# Side-chain preferences of a nanobody against a CarD family regulator

The target is a bacterial transcriptional regulator of the CarD family, a group of proteins known for associating with RNA polymerase. The site considered here is largely helical, centred on an alanine-rich helix near the C-terminal end of the sequence and bordered by charged side chains.

Target sequence: MKFKKGETVIYPQHGACVVKGIKKMEAFGEKHDYLILETVINEMTLKVPVAKAEEVGVRPPVSADELEDLVSVLAKPDPRVPSNWSRRFKNHQEKLKSGDVYQVAEVVRNLAARNRDASLSAAERTMYERARVNLISEISPALKVSADEAEAYLDAALAQGVLKPTDDA

Starting nanobody (VHH): EVQLVESGGGLVQPGRSLTLSCAASGFRVQFLPMGWYRQAPGKQRELVAAIVLDKTVYADSVKGRFTISRDNAKNSIYLQMNSLRPEDTALYYCARINPRYRSQDDHYWGQGTQVTVSS

Predicted starting complex, target first:
Amino acid sequence: MKFKKGETVIYPQHGACVVKGIKKMEAFGEKHDYLILETVINEMTLKVPVAKAEEVGVRPPVSADELEDLVSVLAKPDPRVPSNWSRRFKNHQEKLKSGDVYQVAEVVRNLAARNRDASLSAAERTMYERARVNLISEISPALKVSADEAEAYLDAALAQGVLKPTDDA
Amino acid sequence: EVQLVESGGGLVQPGRSLTLSCAASGFRVQFLPMGWYRQAPGKQRELVAAIVLDKTVYADSVKGRFTISRDNAKNSIYLQMNSLRPEDTALYYCARINPRYRSQDDHYWGQGTQVTVSS
């Protein structure tokens, strides 16, 4: 669709990206417009044919209303996960590969819950911290706040599932 | 720098009301768990009320009598305390709650404001 230099878009497997511009490039003997993106997480340059951008899942950040749904996922108490470590880890890997922000949130929620019981394995801790960074990169543009404020928001949402409310607000 | 400044404490008779205020700086109260704790002489500091995004939490001993609220424009939180009892006497602290950890050691604290309920 329309891509404006400086705007944030989501590329599902890479997270939030800043649009750097559009450039004509030759691929397989044909010239096409390419969307030039820079990932927020590690500043990697991505080049996506404009004609293919929607097909590969490039999209705007979630809306404020969609963020309410995200908070509900994050705040869900007592999440069910496989007890077997290998099945649980593979399940989480698949969710992270999907690029679906709600599935990423499930992984963050599940690993946060496990982390409250003292420790994650080294592999799970790496997965957890990367998933947190990915999710923060989506929350920040959605709320139009800094990365630090987005992290605080994420952690407040996770805390809702732990702090037992006695009444609704 | 994070700062929390409580005010509004005092001496009141049982059954009366009091409103505590906490002005925050260095962060926005809108996005972080905030709470009121209290510490009576010889006792451990205990949670009184917390506000976490759109949810509130109260200690059983204060439910129905105390109300926590937040004013994002003034970057402040409040504790409305109604029907005060002598057992509510304590030093009341505003806190920025660290949601990643359950330990109070990782919270940020104000200096506290004294509330004394007696005849």

Numbering runs sequentially along each chain and follows no antibody scheme. All structures and changes in binding are computed predictions, not laboratory measurements. Each candidate carries one mutation of the nanobody and is compared with the parent, the best design up to that point.

## CDR2 and its polar residues

The first candidate has lysine in place of Asp54, a CDR2 residue that hydrogen-bonds to target Gln160. Predicted binding is about the same, and the parent is kept. Lys54 forms a salt bridge with target Glu68 and the pose shifts: binder Val52 loses its contacts with target Gln160, while binder Arg28 exchanges its salt bridge to target Glu149 for a hydrogen bond to the backbone of target Lys144. These gains and losses may cancel.

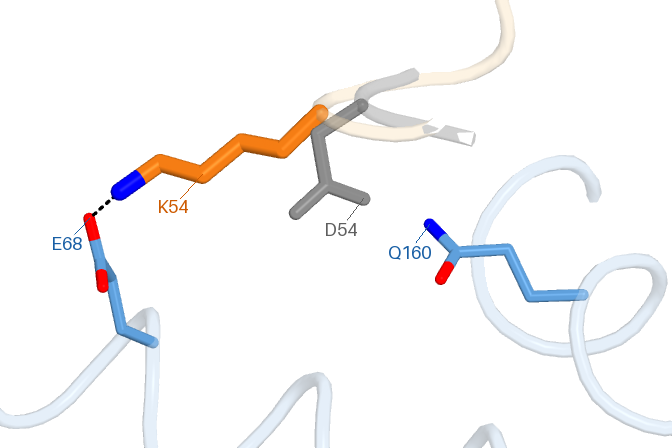
Lysine in place of Asp54, with the old side chain gray, the new one orange and target Glu68 and Gln160 blue. Dashes in these pictures mark polar contacts in a single prediction; the text counts only contacts that most of the models share.

Isoleucine in place of Thr56 alters a CDR2 residue that has no lasting contact with the target. Predicted binding is essentially unchanged, so threonine stays. Isoleucine finds no regular partner either, which probably explains the indifference.

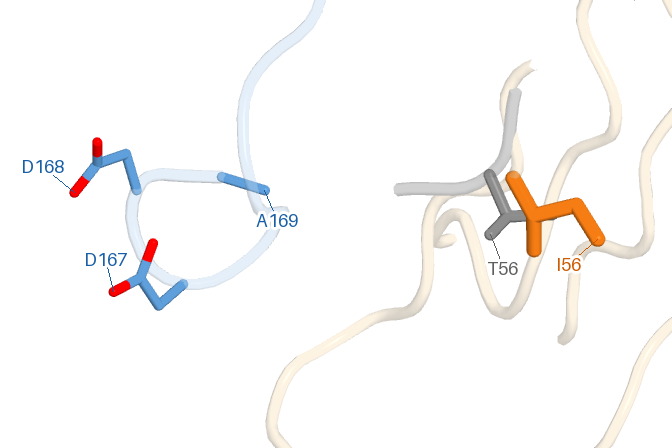
Isoleucine in place of Thr56, shown with target Asp167, Asp168 and Ala169.

## The CDR loops along the alanine-rich helix

In CDR1, arginine is tried in place of Phe31, whose ring rests against target Val145, Glu149 and Tyr153. The candidate is predicted to bind worse and is set aside. It cannot be placed reliably on the target, so its contacts are unknown. A charged group plausibly suits this partly hydrophobic patch poorly, despite the nearby glutamate.

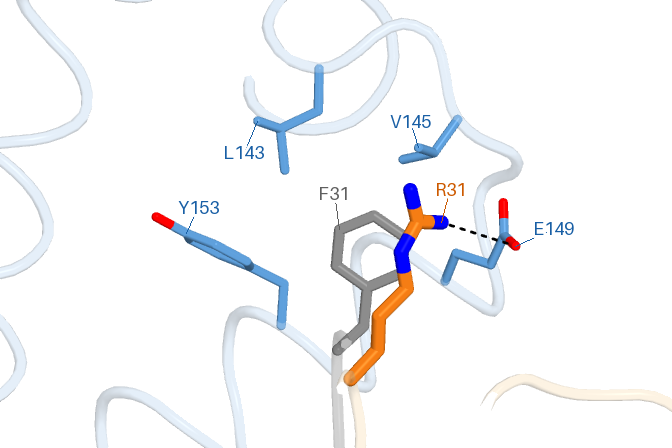
Arginine in place of Phe31, shown with target Leu143, Val145, Glu149 and Tyr153.

The next mutation puts arginine in place of Pro99, a CDR3 residue lying against target Asp155. Predicted binding is reduced, and proline is retained. No dependable pose emerges to show whether arginine reaches the aspartate. Proline restricts the backbone, so its removal may loosen the loop, or the longer side chain may not fit.

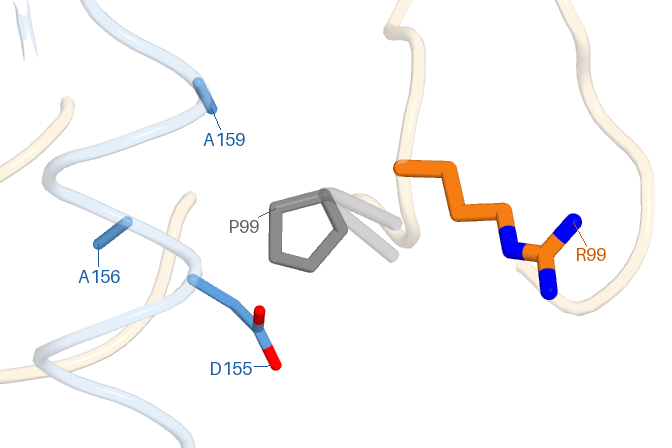
Arginine in place of Pro99, with the variant superimposed on the parent's pose and target Asp155, Ala156 and Ala159 drawn.

Glycine in place of Asp54 removes the side chain of a residue that hydrogen-bonds to target Gln160. The candidate is predicted to bind about as well as the parent, which is kept. Glycine makes no persistent contact. Together with the lysine result, this suggests that the hydrogen bond adds little, as is common for polar groups that water can satisfy equally well.

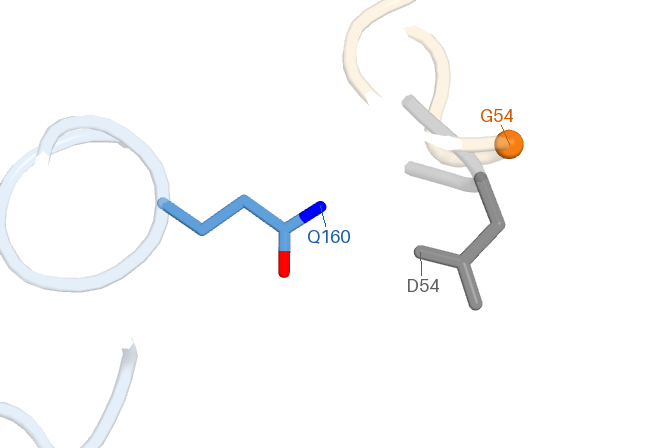
Glycine in place of Asp54, shown with target Gln160.

Another candidate carries valine in place of Pro33, the CDR1 residue that sits against target Ala156. Predicted binding is improved, and this design becomes the parent. Val33 keeps the same partner, while binder Val52 gains a contact with target Ala159. Alanines leave a helix surface open to close approach, and a branched hydrophobic residue on a less constrained backbone may help CDR1 and CDR2 settle onto it.

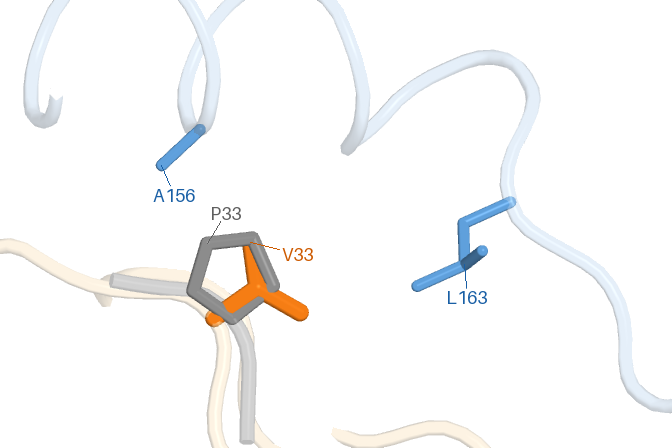
Valine in place of Pro33, shown with target Ala156 and Leu163.

Methionine is then put in place of Phe31, which in this parent touches target Leu143, Val145 and Glu149. The mutation reduces predicted binding and is not kept. Met31 still lies against target Leu143 and Val145, and touches Tyr153 instead of Glu149. Hydrophobicity alone therefore seems insufficient, perhaps because a flexible chain covers the patch less effectively than a rigid ring.

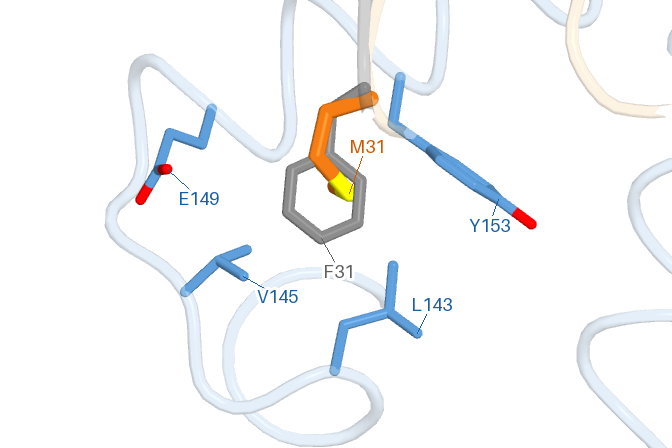
Methionine in place of Phe31, shown with target Leu143, Val145, Glu149 and Tyr153.

## CDR2 beside the target's C-terminal loop

Asparagine in place of Tyr58 changes a CDR2 residue that only grazes target Pro165. Predicted binding holds level, and the parent stands. Asparagine makes the same marginal contact, so the aromatic ring appears to contribute little to the interface.

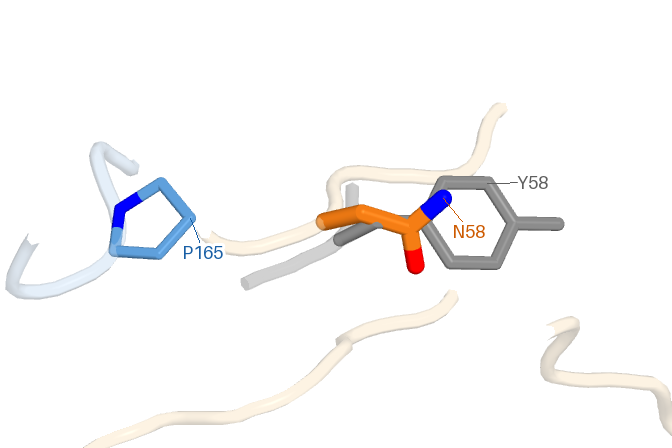
Asparagine in place of Tyr58, shown with target Pro165.

The neighbouring mutation is isoleucine in place of Val57, which leans on target Lys164 and Pro165. There is no appreciable change in predicted binding, and valine stays. Ile57 touches target Leu163 and Pro165, while binder Arg100 loses its salt bridge to target Glu129 and its packing against target Arg132. The target loop seems to accommodate either branched side chain.

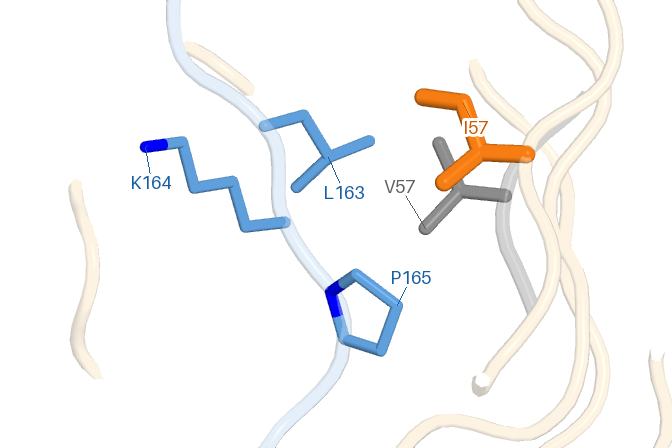
Isoleucine in place of Val57, shown with target Leu163, Lys164 and Pro165.

## The charged borders of the site

Glutamate in place of Arg100 reverses a charge in CDR3. The arginine forms salt bridges with target Glu129 and Glu151, and lies against target Asp155 and the like-charged Arg132. This candidate is predicted to bind worse and is dropped. Glu100 merely brushes target Arg116. Elsewhere, binder Val52 leaves target Ala159 and binder Pro99 leaves target Asp155, although binder Leu53 gains target Val71. The likely cause is that a negative charge forfeits the salt bridges and is repelled by the surrounding acidic residues.

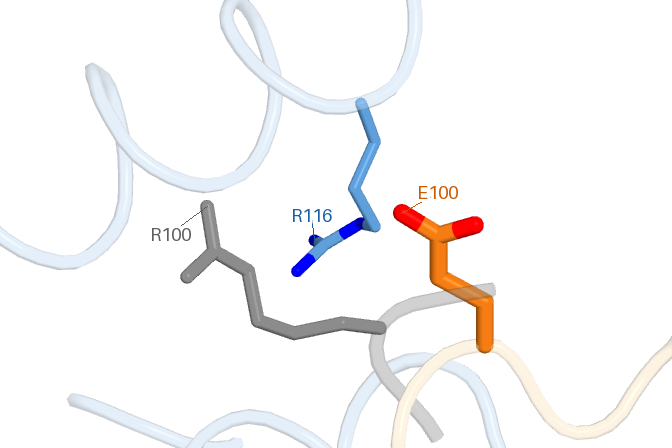
Glutamate in place of Arg100, with the parent superimposed on the new pose and target Arg116 drawn.

In CDR1, threonine is introduced in place of Arg28, which forms a salt bridge with target Glu149. Predicted binding is improved, so Thr28 joins Val33 in the parent. The threonine has no stable target contact, but binder Phe31 now reaches target Ala152. Binder Arg100 loses its salt bridge to target Glu129 and its packing against target Arg132. A shorter residue may let the phenylalanine seat better, and a salt bridge at the rim may be worth less than it appears.

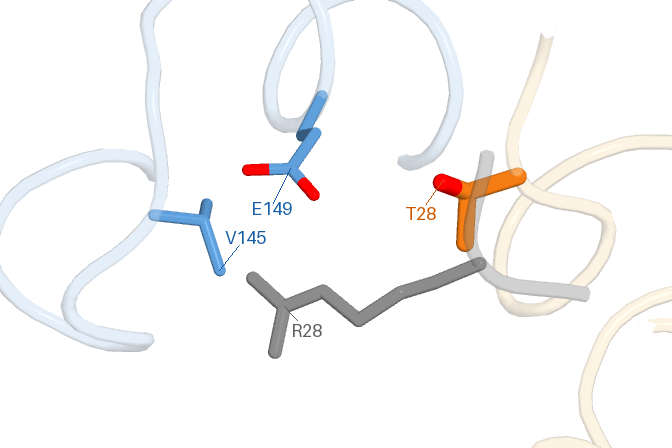
Threonine in place of Arg28, shown with target Val145 and Glu149.

## The helix face and its flanking loops

Histidine in place of Pro99 brings an aromatic ring to the position that contacts target Asp155. Predicted binding is sharply reduced, and the parent is retained. His99 lies against target Ala159 instead. That exchange alone hardly explains so large a loss, which may reflect the removal of proline's constraint on CDR3.

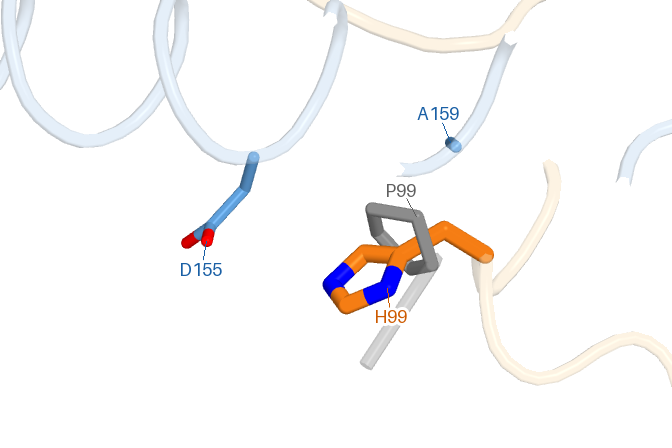
Histidine in place of Pro99, shown with target Asp155 and Ala159.

Isoleucine is next placed at the position of Tyr58, still in only glancing contact with target Pro165. Predicted binding is effectively unchanged, and tyrosine stays. Ile58 is just as peripheral. Binder Val57 gains a contact with target Lys164, while binder Glu46 and Asp60 approach the like charges of target Asp168 and Asp167, respectively. These effects may be small or may offset one another.

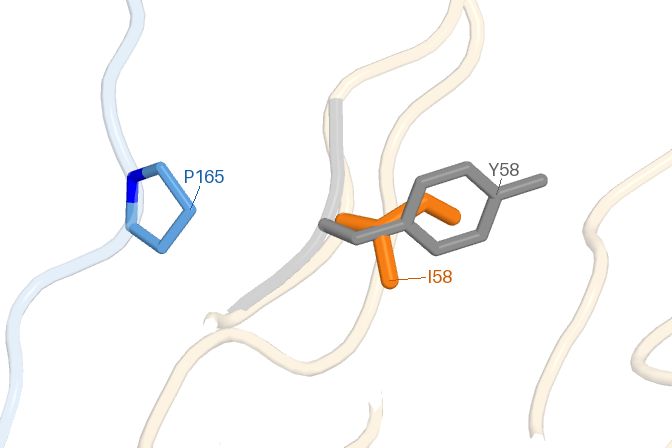
Isoleucine in place of Tyr58, shown with target Pro165.

The following candidate has isoleucine in place of Phe31, whose ring now spans target Leu143, Val145, Glu149, Ala152 and Tyr153. It is predicted to bind worse and is not adopted. Ile31 retains only target Glu149, although binder Arg100 regains its salt bridge with target Glu129. The shorter, branched side chain probably cannot reach across the patch.

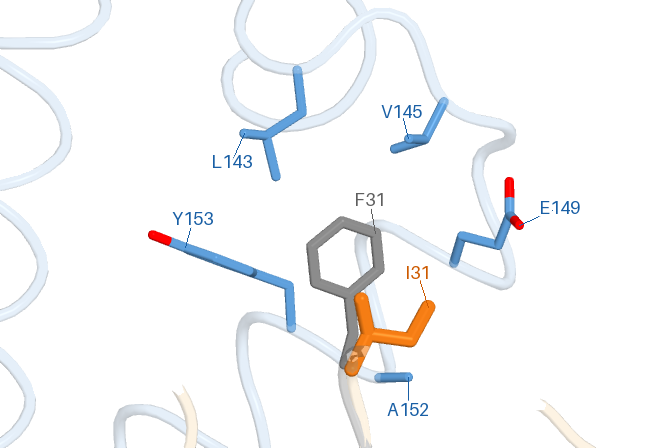
Isoleucine in place of Phe31, shown with target Leu143, Val145, Glu149, Ala152 and Tyr153.

Aspartate in place of Arg102 reverses the charge of a CDR3 residue with no consistent target partner in the parent. Predicted binding is reduced, so arginine remains. Asp102 also lacks a partner, while binder Phe31 loses target Glu149 and Ala152 and binder Leu53 gains target Val71. Local contacts do not explain the result, though added negative charge may be unfavourable near a largely acidic site.

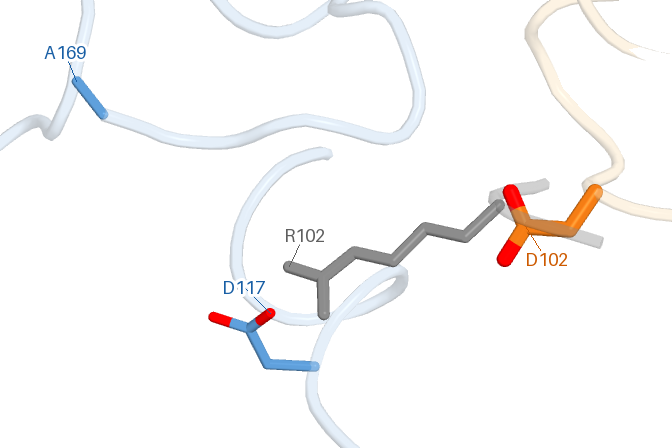
Aspartate in place of Arg102, shown with target Asp117 and Ala169.

Isoleucine in place of Pro99 replaces the ring that rests on target Asp155 with a branched chain. The candidate is predicted to bind worse, leaving the parent as it is. Ile99 contacts target Ala159 and Val162, but binder Leu32 loses target Ala152, and binder Asp60 comes against the like-charged target Asp167. As with arginine and histidine, the cost may lie in losing proline's compact shape and fixed backbone.

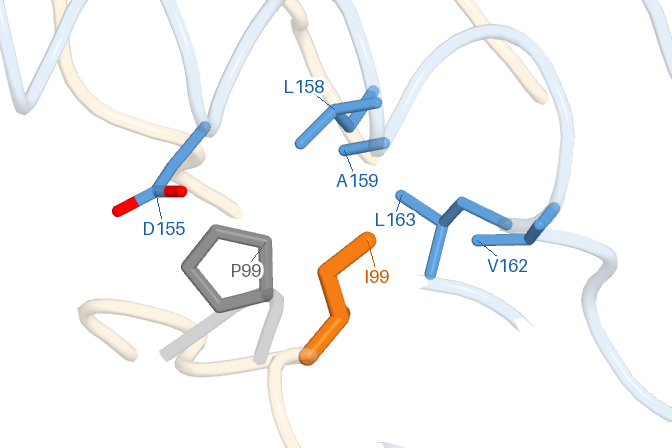
Isoleucine in place of Pro99, shown with target Asp155, Leu158, Ala159, Val162 and Leu163.

Threonine in place of Phe31 puts a small polar residue where the ring meets target Leu143, Val145, Glu149, Ala152 and Tyr153. Predicted binding is greatly reduced, and phenylalanine is kept. The modelled placement is too uncertain to assign contacts. Threonine presumably lacks both the reach and the nonpolar surface that this patch rewards.

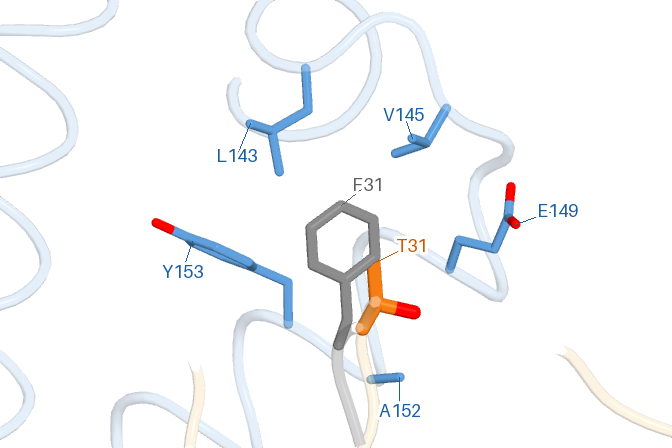
Threonine in place of Phe31, shown with target Leu143, Val145, Glu149, Ala152 and Tyr153.

Tyrosine in place of Leu32 enlarges the CDR1 residue that touches target Ala152. This candidate is predicted to bind better, and the mutation is carried forward. Tyr32 keeps that contact, binder Thr28 gains a hydrogen bond to target Glu149, and binder Pro99 gains a backbone hydrogen bond to target Arg116. Meanwhile, binder Phe31 gives up target Leu143, Ala152 and Tyr153. The benefit may come from an adjustment in how the whole nanobody sits, since the tyrosine itself acquires no new partner.

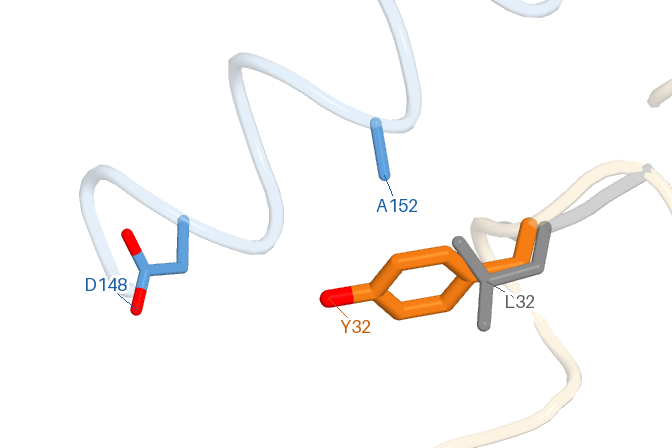
Tyrosine in place of Leu32, shown with target Asp148 and Ala152.

## The interface as a whole

The best design combines threonine in place of Arg28, tyrosine in place of Leu32 and valine in place of Pro33. It is predicted to bind far better than the starting nanobody, with moderate confidence in the modelled interface.

Final nanobody: EVQLVESGGGLVQPGRSLTLSCAASGFTVQFYVMGWYRQAPGKQRELVAAIVLDKTVYADSVKGRFTISRDNAKNSIYLQMNSLRPEDTALYYCARINPRYRSQDDHYWGQGTQVTVSS

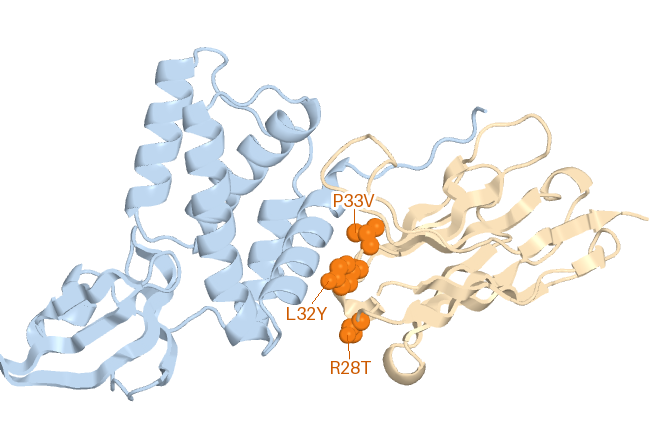
The final complex, with the target pale blue, the nanobody pale orange and the side chains that differ from the start as orange spheres.

The predictions favour a binder that covers the target's alanine-rich helix with hydrophobic side chains: tyrosine at position 32 over target Ala152 and valine at position 33 over target Ala156. Binder Val52 and Leu53 extend this surface to target Ala157, Ala159, Tyr153 and Val71, although neither is varied here. At position 31, facing target Val145 and Glu149, phenylalanine is preferred to every aliphatic, polar or charged replacement tried. At position 28, the short threonine is preferred to arginine.

In CDR3, the predictions favour proline at position 99 beside target Asp155, and arginine at positions 100 and 102, which in the final model pair with target Glu151 and Asp117, respectively. Binder positions 54, 56, 57 and 58 tolerate the mutations tried without gaining from them. For predicted binding, the changes to avoid are removing the aromatic ring at position 31, replacing Pro99, and making either of these CDR3 arginines acidic.